The surface this binder covers has two main parts: the exposed side of a helix, lined with small and nonpolar side chains, and a neighbouring loop that displays a proline and a tyrosine, with charged residues around the edges. It belongs to a four helix bundle protein from Actinokineospora bangkokensis. Every structure and binding effect described here is computed, and none has been measured.

The target sequence is: MVFAKTYGGDVLASSSAGAIPGALATAARHRDRFVMAGHIDPYDDTVFNRVQLGVLVEEFEQLGELCDAEQVEALRELIGLARVAMGKVHATLLFSGD

The starting design, a 79-residue minibinder, is: MSEWVKNYIRAELRFFVEHTPEPTMEGLKRLLQEILRRASRGGGRHERAVRFIRRALRQASRFKTAEEFAEYLRRELAQ

The binder's first helix lies against target residues I20 to R29, while its second and third helices meet the loop around target Y43. Each variant is built on the best design so far, the incumbent, and compared with it.

What happens if we mutate R to E at position 41, in the binder's second helix? Predicted binding is essentially unchanged, so the starting design stays. R41 forms a salt bridge with target D41, whereas glutamate finds no lasting partner, and binder R38 also leaves target Y43. The salt bridge seems to contribute little, as is common for ion pairs exposed to water.

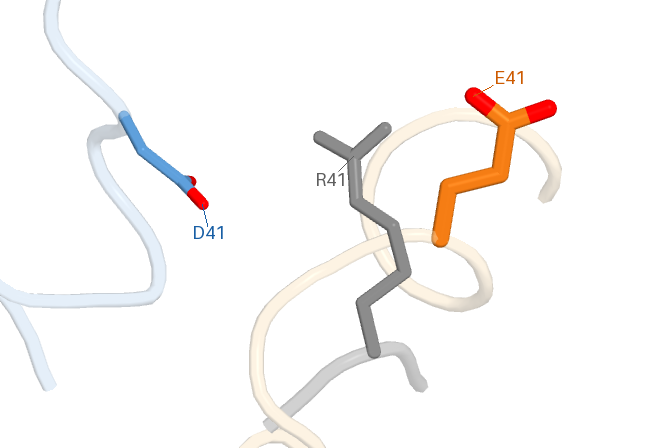
R to E at position 41 beside target D41, with the old side chain gray, the new one orange and target residues blue, as in all the close-ups. Throughout, dashed lines are the polar contacts of just the one model drawn; some don't hold up in repeat predictions, and the text doesn't count them.

How about Y to K at position 8, in the first helix? Predicted binding is weaker, and the mutation is dropped. Y8 rests against target P21, L24, A25 and P42, bridging helix and loop. With lysine the complex cannot be modelled confidently, but a flexible, charged chain is plausibly a poor substitute for a ring on this nonpolar patch.

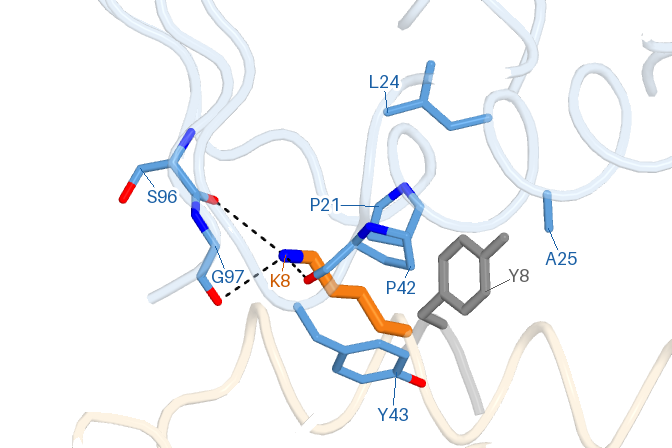
Y to K at position 8, with target P21, L24, A25 and P42.

What does H to S at position 46, in the third helix, do? Predicted affinity is much higher, and this variant becomes the incumbent. H46 hydrogen bonds to the backbone of target Y43 and touches Y43 and D98; serine keeps only the packing against Y43. Lost contacts do not explain a gain, though a smaller residue may let the loop settle more comfortably.

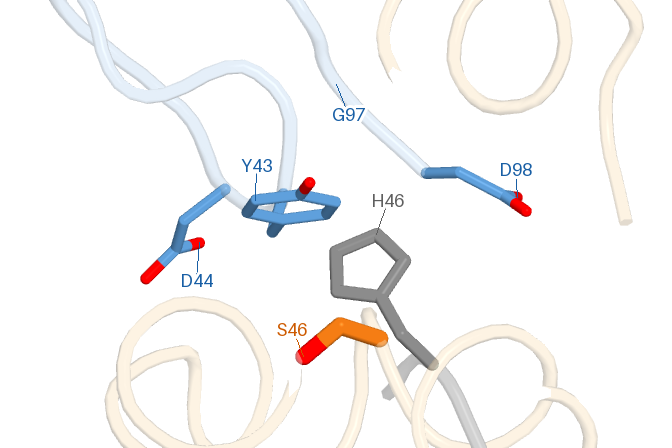
H to S at position 46, with target Y43, D44 and D98.

What if we try Y to V at position 8? Predicted binding is far weaker, so tyrosine stays. Valine keeps target P21 and P42 and touches Y43, but does not reach L24 or A25, and binder S46 loses Y43. Taken with the lysine result, this suggests that the site needs the breadth of a ring as well as nonpolar character.

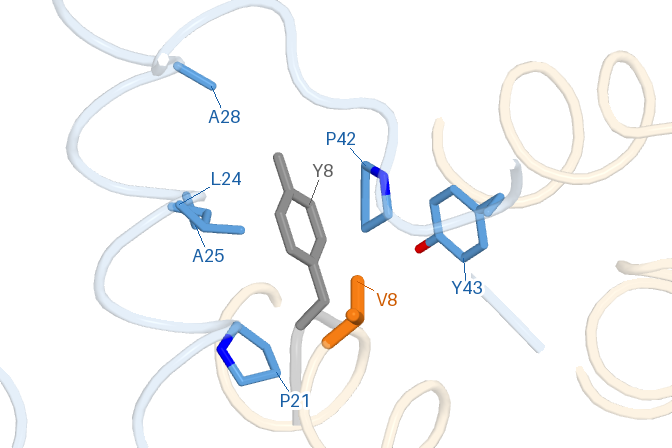
Y to V at position 8, with target P21, L24, A25, P42 and Y43.

And A to F at position 39, in the second helix? Predicted affinity is much lower, and the incumbent stands. Alanine sits against target Y43; phenylalanine adds P42, and binder E12 forms a salt bridge with target R29. However, binder Y8 loses target L24 and binder R38 loses Y43, so the ring may be pushing the binder out of its better fit.

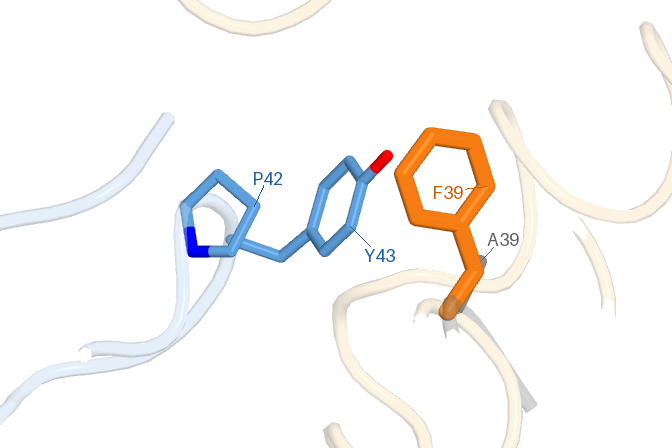
A to F at position 39 near target P42 and Y43, with the old binder laid onto the new pose.

What follows from I to Q at position 9, in the first helix? This variant has far weaker predicted binding and is set aside. I9 only grazes target Y43, and the glutamine variant has no reliable placement. So slight a contact hardly explains the loss; perhaps isoleucine helps hold the binder's own helices together.

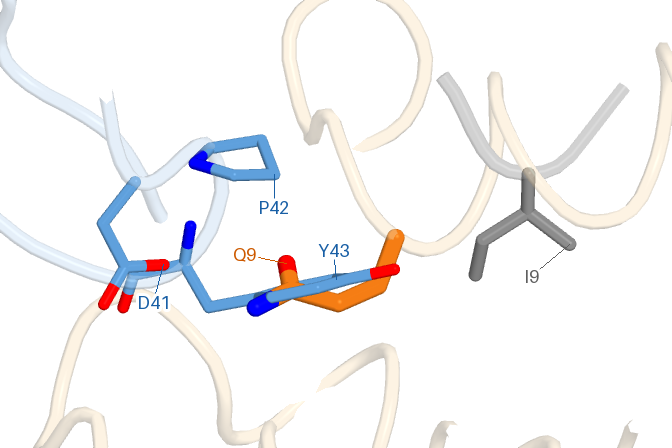
I to Q at position 9 near target D41, P42 and Y43, with the variant laid onto the earlier design's pose.

How does A to Y at position 39 fare? Predicted affinity is much lower, and alanine remains. Where its methyl group fits against target Y43, tyrosine yields no trustworthy model of the complex. As with phenylalanine, the likely problem is lack of room.

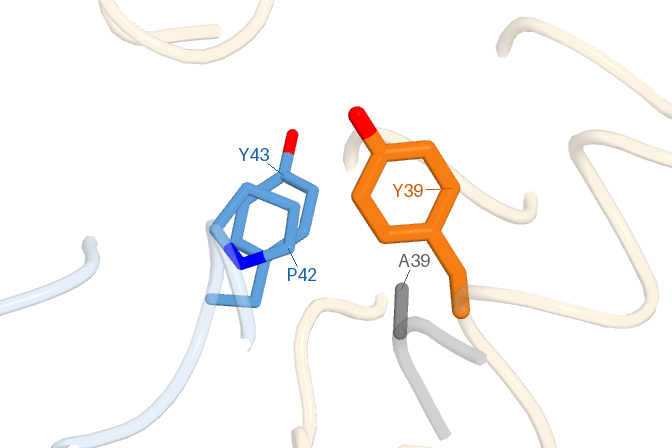
A to Y at position 39, with target P42 and Y43.

What about W to F at position 4, near the start of the first helix? Predicted binding is stronger, and this mutation joins S46 in the incumbent. Tryptophan spreads over target M1, V2, I20, P21 and L24, whereas phenylalanine sits against P21 and P42. Flat rings pack well on prolines, and the smaller one may fit more neatly here despite touching less of the target.

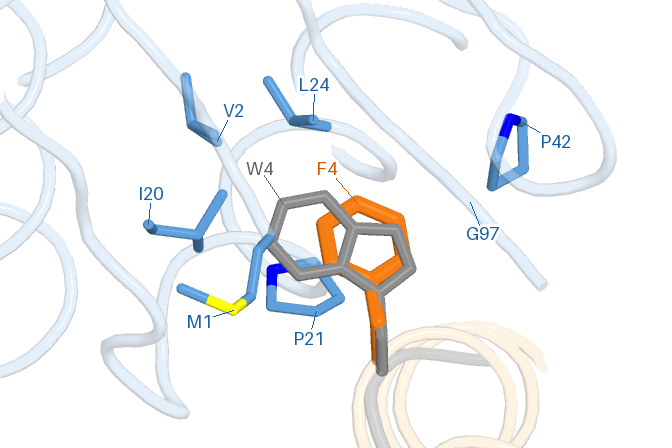
W to F at position 4, with target M1, V2, I20, P21, L24 and P42.

Suppose we combine E to I at position 12, in the first helix, with A to L at position 39? Predicted binding is far weaker, and neither is kept. E12 only brushes target A25 and R29, A39 meets Y43, and the new complex is too uncertain to interpret. Crowding at position 39 would fit the earlier variants, but the two effects cannot be separated.

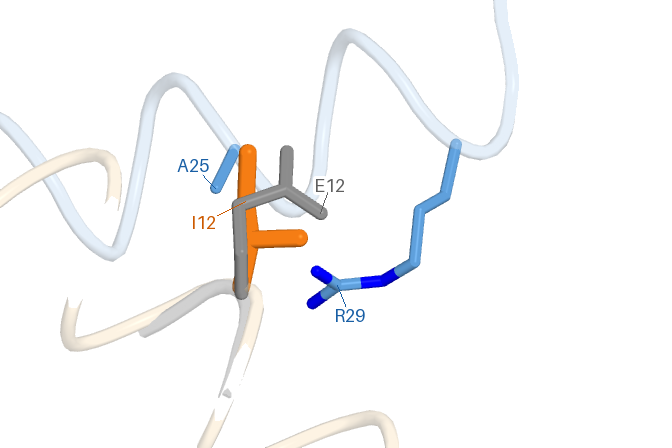
E to I at position 12, with target A25 and R29.

What does E to L at position 12 do alone? Predicted affinity is lower, so the incumbent holds. Glutamate's faint contacts with target A25 and R29 give way to faint ones with A25 and Y43. Binder F15 gains target A25 and T26, while binder N7 loses a hydrogen bond to the backbone of target G18. Leucine apparently gives up the charge without becoming well seated.

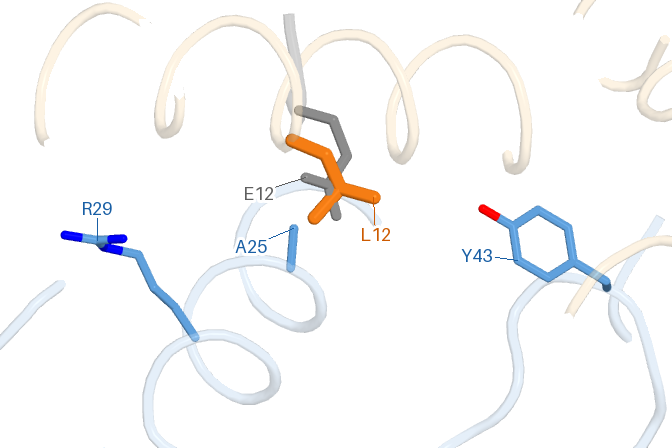
E to L at position 12, with target A25, R29 and Y43.

How about R to W at position 38, in the second helix? Predicted binding is much weaker, and arginine stays. R38 lies against target Y43 but close to the like charge of target R31, so replacing it might seem attractive. The tryptophan variant cannot be placed with confidence, however, and its rigid bulk may not fit where a flexible chain does.

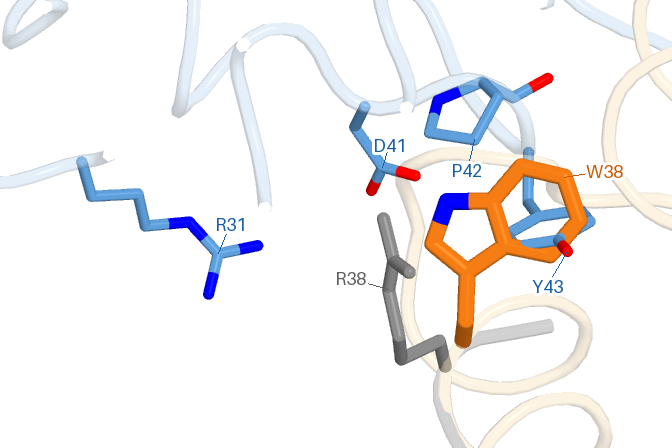
R to W at position 38 near target R31 and Y43, with the variant laid onto the earlier design's pose.

What if E to L at position 12 comes with F to L at position 15, a turn along the same helix? The pair has higher predicted affinity, and both enter the incumbent. L12 now packs against target A25, and position 15 moves from target R29 to A25 and T26. Binder F4 gains target I20, Y8 gains Y43, and the backbone of binder H19 hydrogen bonds to R29, although N7 again loses its bond to G18.

Since L12 alone gives weaker predicted binding, the mutation at position 15 makes the difference in this setting, perhaps by letting the helices lie closer. Whether L15 would help without L12 is untested.

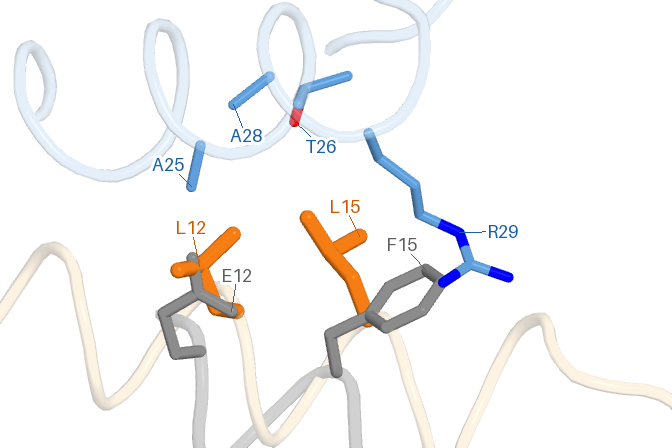
E to L at position 12 and F to L at position 15, with target A25, T26, A28 and R29.

What comes of I to N at position 35, in the second helix? Predicted affinity stays about level, and the mutation is not carried forward. Isoleucine scarcely reaches target Y43, while asparagine packs against it and makes a hydrogen bond. Binder Y8 loses Y43, though, which may offset the gain, as may the cost of taking a polar group out of water.

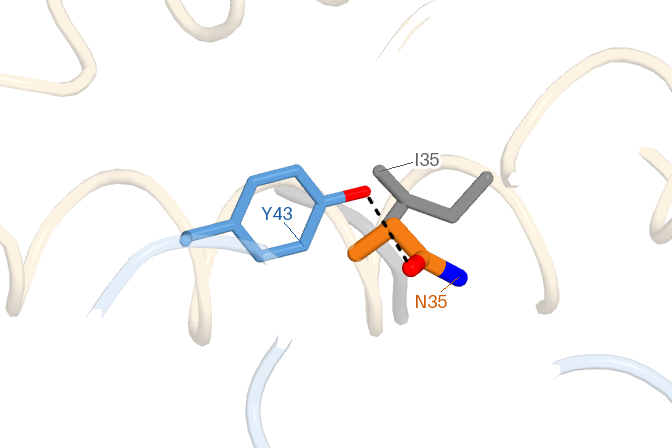
I to N at position 35, with target Y43.

And L to Q at position 15? Predicted binding is weaker, leaving leucine in place. Glutamine keeps target A25 and replaces the packing on T26 with a hydrogen bond, while binder H19 comes to rest against target R29. Nonpolar cover seems to be worth more here than the new bond.

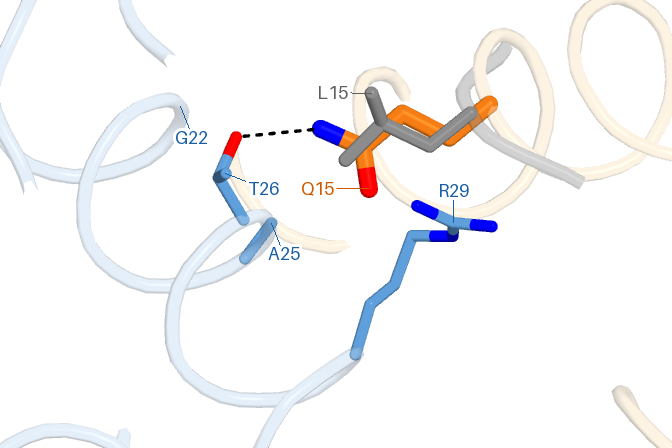
L to Q at position 15, with target A25, T26 and R29.

How does L to F at position 12 turn out? Predicted affinity is far lower, and the variant is discarded. Leucine fits against target A25, whereas phenylalanine leaves the binder without a dependable position. A ring is probably too large where the helices approach so closely.

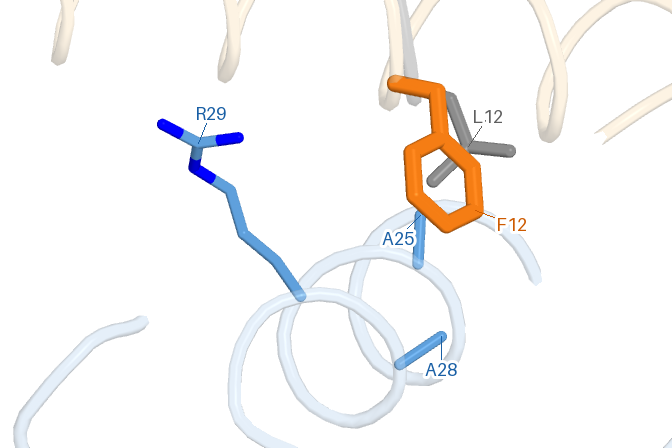
L to F at position 12, with target A25, A28 and R29.

What about F to Y at position 4? Predicted binding is much the same, so phenylalanine stays. Tyrosine keeps target P21 and P42 but not I20. Binder R45 gains a hydrogen bond to the backbone of target G97 and contact with D98, while S46 loses Y43. The shared ring seems to be what matters, with the hydroxyl merely tolerated.

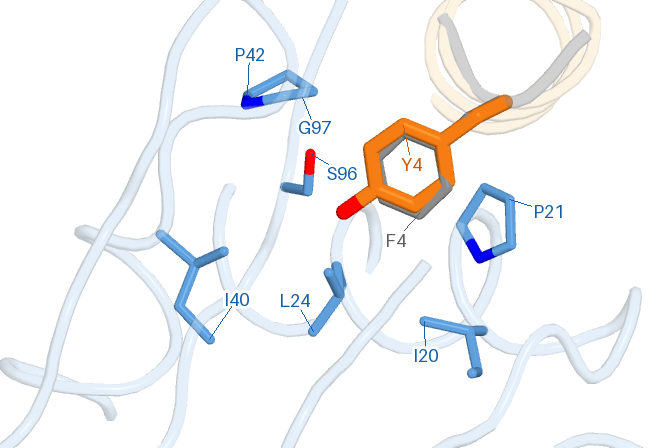
F to Y at position 4, with target I20, P21, L24 and P42.

The best design overall therefore carries W to F at position 4, E to L at position 12, F to L at position 15 and H to S at position 46. Its predicted binding is far stronger than that of the starting design, and its interface is modelled with confidence.

Its sequence is: MSEFVKNYIRALLRLFVEHTPEPTMEGLKRLLQEILRRASRGGGRSERAVRFIRRALRQASRFKTAEEFAEYLRRELAQ

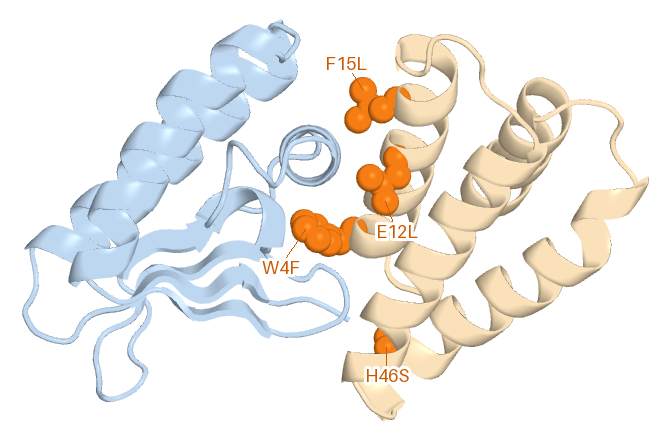
The whole final complex, with the target pale blue, the binder pale orange and the side chains that differ from the start as orange spheres.

So what does this target want from a binder? The predictions favor aromatic rings over target P21 and P42: phenylalanine or tyrosine at binder position 4, and tyrosine at position 8, where it also reaches L24 and A25. Along target A25 and T26, they favor leucines at positions 12 and 15 together. Around target Y43, they favor small residues, alanine at 39 and serine at 46, with R38 and I9 left in place.

They argue against bulky rings at positions 12, 38 and 39, lysine or valine at 8, and glutamine at 9 or 15. The salt bridge at position 41 and an added hydrogen bond at 35 make little difference. On this surface, the predictions reward side chains of the right size more consistently than additional contacts.